# Designing a minibinder against a Nocardia DUF6221 protein

The starting design is a helical minibinder of 65 residues, modelled against a largely helical surface of its target, a DUF6221 family protein from Nocardia.

Target sequence: MTIEEFIEARIAEDEDIAAGAEQGPRRDWAEDYGREFLVVSRVEAGIPVCDVRSTAESQHIARHDPARELRSAAAWRRVMEFGAALISASQQIEFEDTVLLPIAAIWFGHPDYDRSWAADGGGSAI

Starting design: MAEEFLEYMKEFLREEGSDSLEDFEDFLEERGKDEDWRYFVNDDERIAYTFFRFLYALAYKEINS

Backbone model:
Amino acid sequence: MTIEEFIEARIAEDEDIAAGAEQGPRRDWAEDYGREFLVVSRVEAGIPVCDVRSTAESQHIARHDPARELRSAAAWRRVMEFGAALISASQQIEFEDTVLLPIAAIWFGHPDYDRSWAADGGGSAI
Amino acid sequence: MAEEFLEYMKEFLREEGSDSLEDFEDFLEERGKDEDWRYFVNDDERIAYTFFRFLYALAYKEINS
């Protein structure tokens, strides 16, 4: 599996998960005003999405609602498409080094992740 | 559209002498391309910075070759 195939598969998986949640009634997330530790949907007057254990968790979850994840997946696809259209070998090498290797590390825990992509500890989170 | 950003990056390096994403985005705004850029990267700091660094590195090499 090439690094491009790996990244595209991971983007597609994240996109499918987000799309499923975006079509549901409890999309568009926010922290509940007045109650800590609760993430709610803005679509239907604060219907609960989930309870968490800290304000940091509720902020993180609410910020990463399905629509945002769909937009991010689309943007990563645009970057990948730009890389795929590169003609020059030197441009392709630079794209691999600065884009492909670092973003594949987002999924370094995935079974299909190739450990050779993490040379010199490049698998550490940026 | 996306290939235009590489040419803008080369121009930015020649004229501005900066390595700042914010300065590059201002440079694009002066040329009416800031909205195209924000759309391309979803106005997402991680994606924008990743693509910026790629363009910077590539343009730097091409100008100095």

The binder's fourth helix supplies most of the interface. Its Ile47, Thr50, Phe51 and Phe54 cover a hydrophobic patch that includes target Trp76, Val79, Phe82, Phe95 and Val99, while its far end meets target Gln91 and Glu94. Binder Tyr39 and Phe40, on the third helix, rest against target Arg78, and the following loop passes target Arg71.

All structures here are computed, and each effect reflects a model's assessment of the interface rather than a measurement. Each variant is built on and compared with the reference, the best design so far. Substitutions always refer to the binder.

## 1. Glu3Asp + Leu58Phe

Glu3, on the first helix, grazes target Phe82, and Leu58, on the fourth, packs against target Gln91. The variant ranks worse and has no reliable pose. The bulky ring may fit poorly, but this pairing cannot separate the two effects.

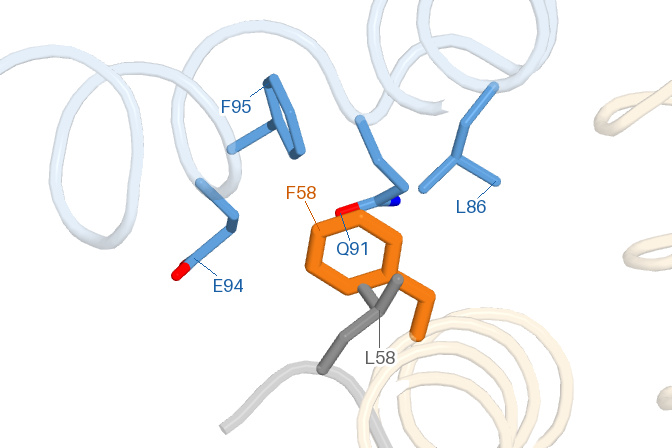
Leu58Phe near target Leu86, Gln91, Glu94 and Phe95, with the old side chain gray, the new one orange and target residues blue. In every panel, a dashed line is a polar contact in that particular model; the text follows the consensus of the predictions, so the two can differ.

## 2. Asp44Asn

Loop residue Asp44 makes only glancing contact with target Arg68 and Ser72. Replacing its acid with an amide is predicted to be tolerated, with no clear gain. Asn44 hydrogen-bonds to Ser72, and the negative charge appears dispensable. The reference keeps Asp44.

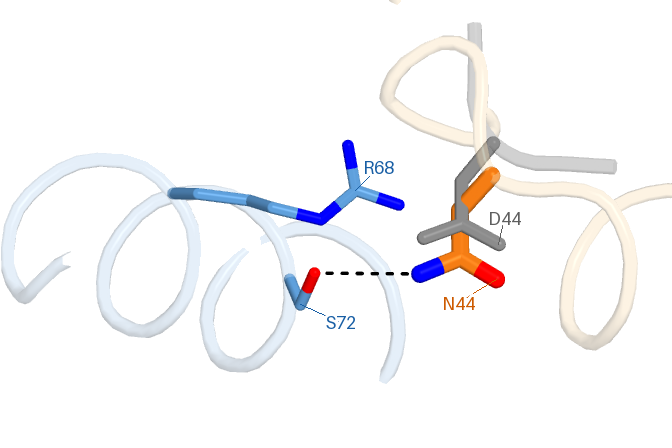
Asp44Asn beside target Arg68 and Ser72.

## 3. Asp44His + Ile47Phe

Asp44 lies at the edge of the interface, whereas Ile47, on the fourth helix, nestles against target Ser72, Ala75 and Trp76. Introducing rings at both positions is predicted to impair binding severely, and the model cannot place the binder with confidence. Crowding at position 47 is plausible, although His44 may contribute.

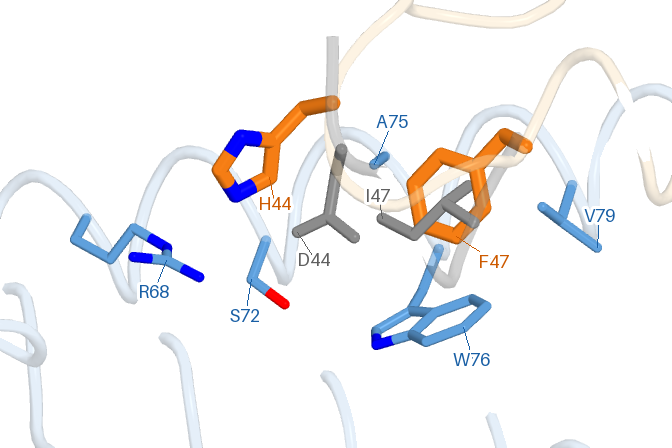
Asp44His + Ile47Phe with target Arg68, Ser72, Ala75, Trp76 and Val79.

## 4. Ala57Ser

Ala57, late in the fourth helix, rests against target Glu94. Serine is predicted to improve binding, and this variant becomes the reference. Ser57 retains the packing and adds a hydrogen bond to Glu94. Its hydroxyl probably helps by giving the carboxylate a partner while adding little bulk.

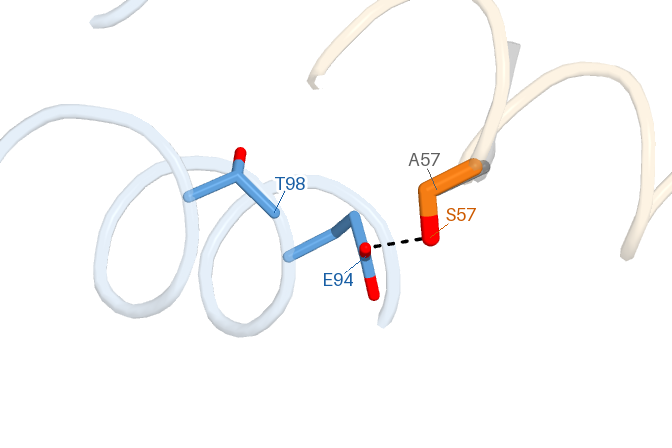
Ala57Ser next to target Glu94 and Thr98.

## 5. Leu58Phe

Leu58, which leans on target Gln91, now changes alone, with Ser57 in place. The variant ranks far worse, and no dependable pose emerges. Phenylalanine is therefore enough to cause a loss in this background, perhaps because its rigid ring cannot fit where leucine does.

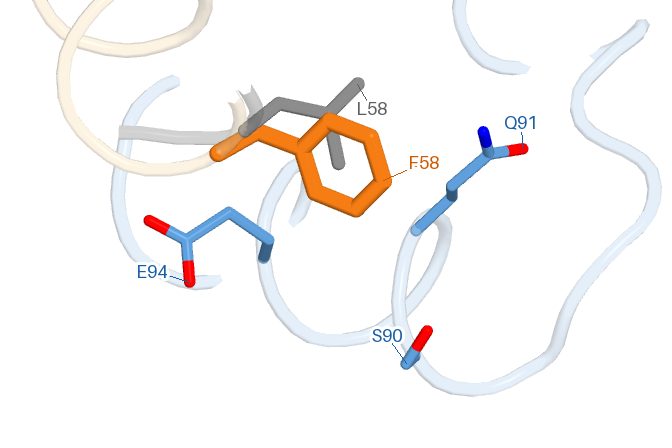
Leu58Phe with target Ser90, Gln91 and Glu94.

## 6. Glu62Gln

Near the end of the fourth helix, Glu62 hydrogen-bonds to target Gln91. Its neutral counterpart ranks worse. Gln62 only brushes Gln91, and the distant binder loop rearranges: Asn42 and Asp43 gain hydrogen bonds to target Arg68, while Asp44 loses one that it makes to target Ser72 in the reference. The cost could arise from the lost charge or from these altered contacts.

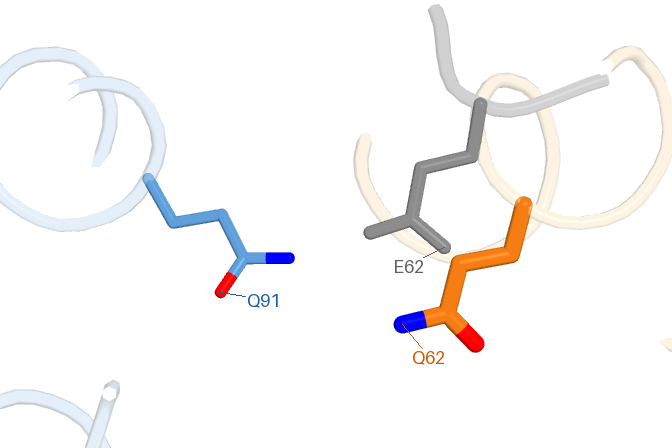
Glu62Gln opposite target Gln91.

## 7. Asp43Glu

Asp43, in the loop, scarcely reaches target Arg68. Lengthening it by one methylene leaves the ranking essentially unchanged, so the reference stands. Glu43 is just as marginal a contact, suggesting that extra reach alone does not secure a salt bridge here.

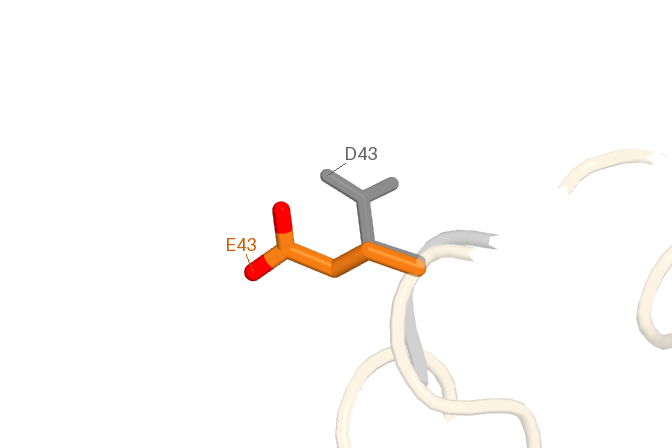
Asp43Glu in close-up, with no target residue near enough to be drawn.

## 8. Ile47Asp

This substitution puts an acid where Ile47 meets target Ser72, Ala75 and Trp76. It is predicted to be highly damaging, leaving the binder without a credible placement. A carboxylate here would probably shed water without finding a compensating charge, while also giving up hydrophobic packing.

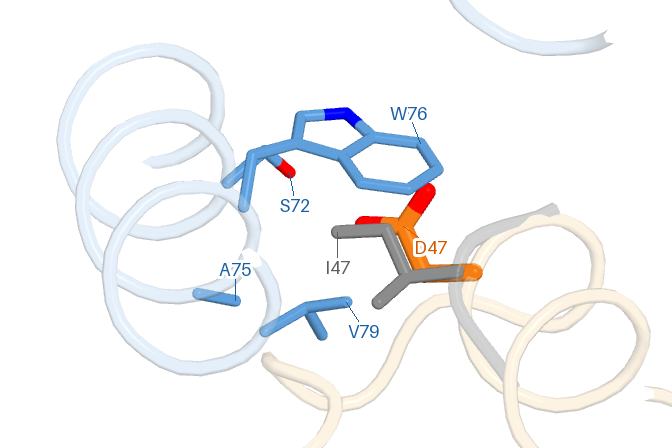
Ile47Asp overlaid on the reference pose, with target Ser72, Ala75, Trp76 and Val79.

## 9. Leu58Arg

Leu58, against target Gln91, is exchanged for a long, positively charged residue. The variant ranks worse. Arg58 still packs on Gln91 and even forms a salt bridge with target Glu94, but binder Ser57 loses its packing on that glutamate as binder Lys61 moves against it. Arginine may crowd a site that is already well served, so a new salt bridge need not be a net gain.

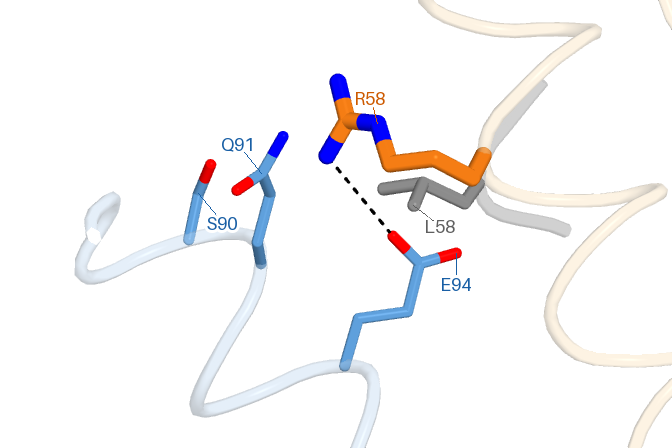
Leu58Arg near target Ser90, Gln91 and Glu94.

## 10. Thr50Asp

In the reference, Thr50 on the fourth helix touches target Trp76, Val99 and Ile103. Aspartate is predicted to impair binding greatly and yields no trustworthy pose. Although threonine is polar, it is uncharged and has a methyl group, which likely suits these nonpolar neighbours far better than a carboxylate.

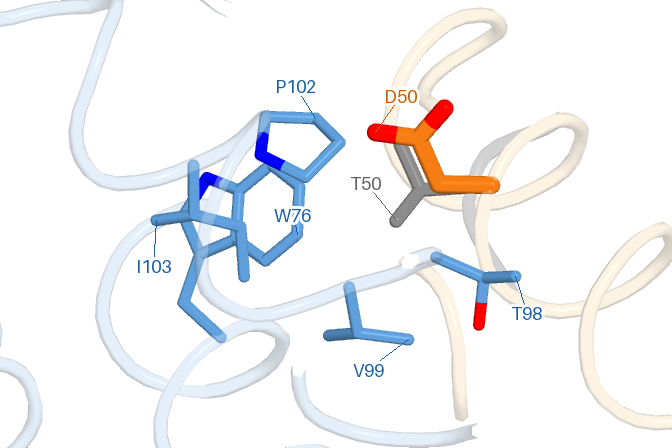
Thr50Asp among target Trp76, Thr98, Val99, Pro102 and Ile103.

## 11. Ile47Leu

Ile47, packed against target Ser72, Ala75 and Trp76, is replaced by its isomer. The result ranks far worse, with the binder's position uncertain. Size and hydrophobicity are conserved, so shape is the likely cause: isoleucine branches at the beta carbon, next to the backbone, and leucine one carbon farther out.

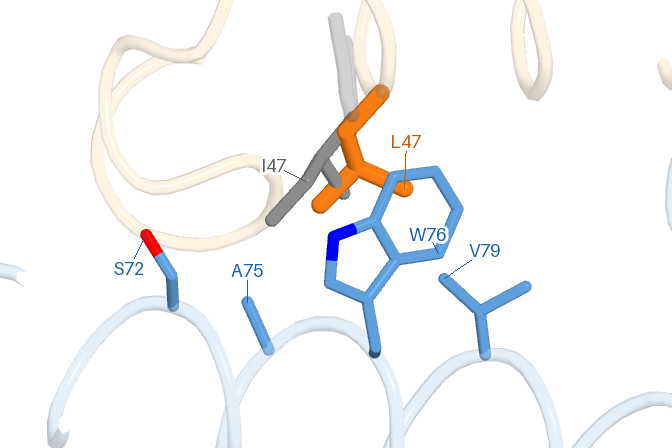
Ile47Leu facing target Ser72, Ala75, Trp76 and Val79.

## 12. Ile47Val

The same isoleucine, contacting target Ser72, Ala75 and Trp76, is shortened by one carbon. Valine is predicted to be tolerated, ranking about level with the reference, which keeps Ile47. Val47 holds on to Ala75 and Trp76 but loses Ser72, as does binder Asn42. Since valine shares isoleucine's beta branch, that shape seems more important than full length.

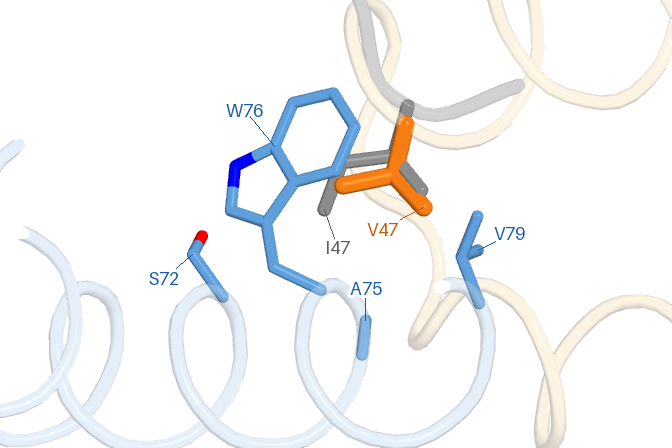
Ile47Val with target Ser72, Ala75, Trp76 and Val79.

## 13. Asn42Asp

In the reference, loop residue Asn42 packs against target Arg71 and Ser72 and hydrogen-bonds to both. Aspartate makes little difference to the ranking and is not adopted. Asp42 forms a salt bridge with Arg71 and a hydrogen bond to the Ser72 backbone, apparently trading one set of polar contacts for another of similar value.

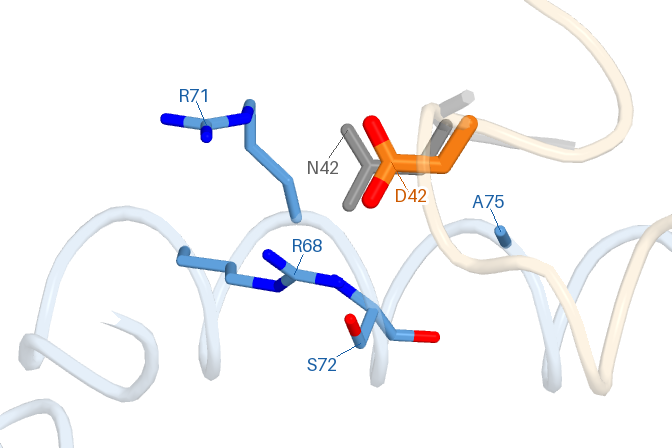
Asn42Asp beside target Arg68, Arg71, Ser72 and Ala75.

## 14. Phe40Asp

Phe40, on the third helix, packs against target Arg78 and Val79, and its backbone hydrogen-bonds to Arg78. The aspartate variant ranks far worse and lacks a convincing pose. An acid could in principle pair with arginine, but the ring's broad nonpolar surface probably matters more here.

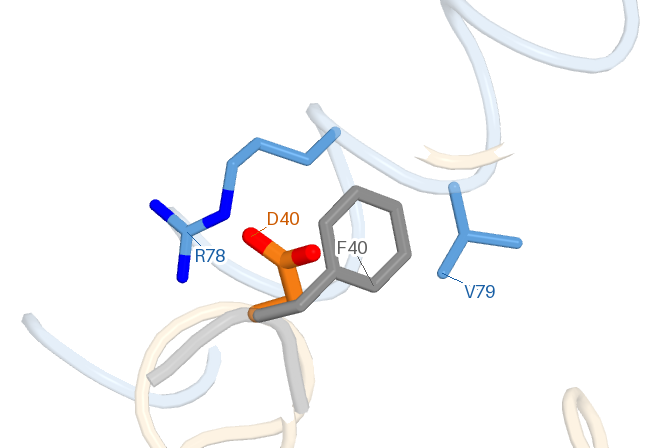
Phe40Asp against target Arg78 and Val79.

## 15. Asn42Ala

This substitution removes the amide of Asn42, which hydrogen-bonds to target Arg71 and Ser72. It is predicted to be advantageous, and Ala42 joins Ser57 in the reference. Alanine retains only the packing on Arg71, so the contacts do not explain the gain. Possibly the polar bonds of asparagine and aspartate fail to repay the cost of displacing water.

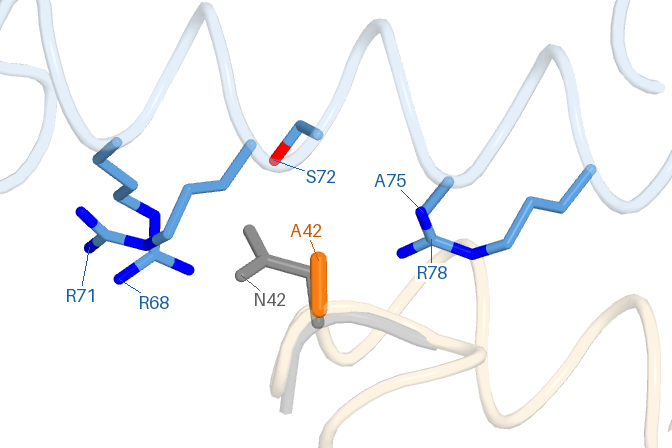
Asn42Ala near target Arg68, Arg71, Ser72, Ala75 and Arg78.

## 16. Phe40Leu + Ile47Leu

Phe40 covers target Arg78 and Val79, and Ile47 contacts target Ser72, Ala75 and Trp76. With leucine at both positions, the variant ranks far worse. Leu40 keeps the backbone hydrogen bond but loses the packing, while Leu47 trades Ser72 for Val79. New contacts from binder Asp44, Arg46 and Thr50 do not compensate. Ile47Leu was already predicted to be damaging alone, so the share due to Phe40Leu is unknown.

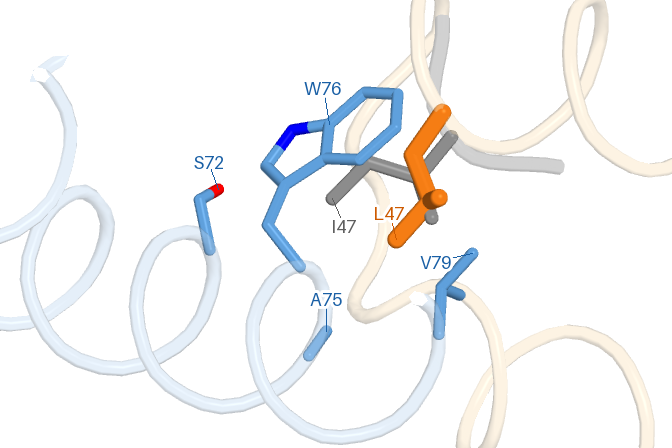
Ile47Leu in the paired variant, with target Ser72, Ala75, Trp76 and Val79.

## 17. Glu3Asp + Leu58Ile

Glu3 lightly contacts target Phe82, and Leu58 packs on target Gln91. This pair ranks better, and both substitutions enter the reference. Asp3 remains peripheral, whereas Ile58 packs against both Gln91 and target Glu94. A compact aliphatic group may fit here better than phenylalanine or arginine, though neither substitution can be credited alone.

Elsewhere, binder Arg46 gains contact with target Ile106. Binder Glu62 loses its hydrogen bond to Gln91, so that bond is not essential in this background.

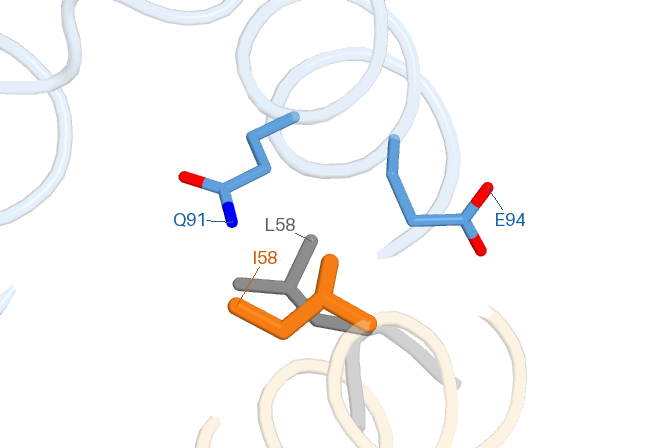
Leu58Ile against target Gln91 and Glu94.

## 18. Phe54Leu

Phe54, in the middle of the fourth helix, sits among target Phe82, Leu86, Glu94, Phe95 and Val99. Leucine is predicted to be tolerated without clear benefit, and the reference keeps Phe54. Leu54 gives up Leu86 and reaches target Thr98, while binder Ile58 takes over Leu86 and binder Leu55 meets Phe82. This repacking may offset both the smaller side chain and other losses, including the hydrogen bond from binder Ser57 to Glu94.

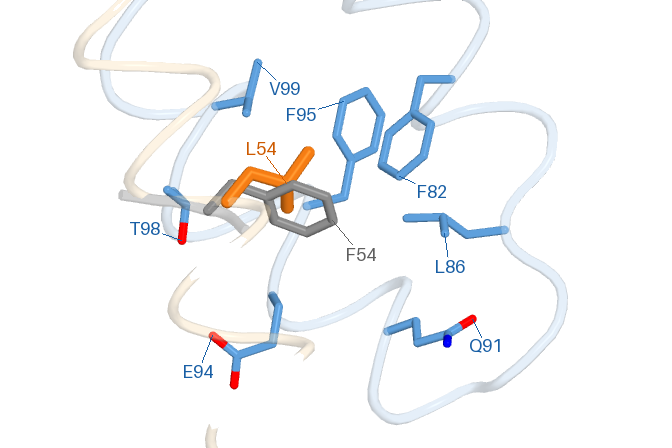
Phe54Leu surrounded by target Phe82, Leu86, Gln91, Glu94, Phe95, Thr98 and Val99.

## The final design

The best design overall is variant 17, carrying Glu3Asp + Asn42Ala + Ala57Ser + Leu58Ile. It ranks far better than the starting design, and its interface is predicted with confidence. The hydrophobic contacts at its centre are preserved, and binder Glu45 forms salt bridges with target Arg63 and Arg68.

Final design: MADEFLEYMKEFLREEGSDSLEDFEDFLEERGKDEDWRYFVADDERIAYTFFRFLYSIAYKEINS

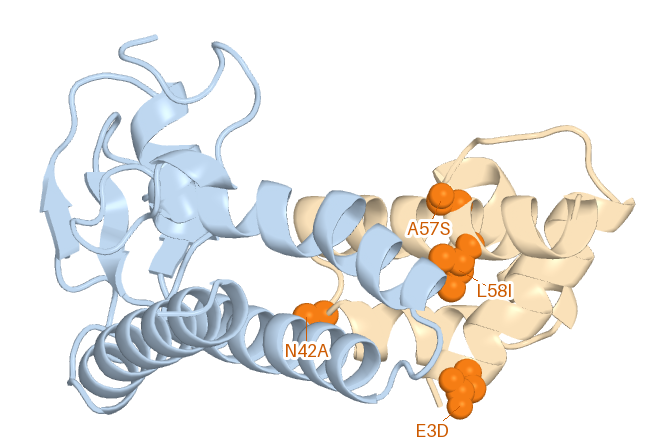
The final complex, with the target pale blue, the binder pale orange and side chains that differ from the start as orange spheres.

## What the predictions favor

This target favors a binder with closely fitted, uncharged side chains along its hydrophobic patch. Binder position 47 prefers beta-branched isoleucine or valine against target Ala75 and Trp76. Position 40 suits an aromatic ring against target Arg78 and Val79, and position 50 suits threonine against target Trp76 and Val99. Position 54 accepts phenylalanine or leucine, while binder Phe51 packs nearby but is never varied.

Around the edge, the predictions favor compact residues: alanine at 42 against target Arg71, serine at 57 against target Glu94, and an aliphatic residue at 58 against target Gln91, with isoleucine tested only alongside Asp3. Glutamate is preferred to glutamine at 62, and loop positions 43 and 44 accept conservative changes.

The substitutions to avoid are aspartate at 40, 47 or 50, leucine at 47, and phenylalanine or arginine at 58. Across these models, side-chain fit is a better guide than the appearance of a new hydrogen bond or salt bridge.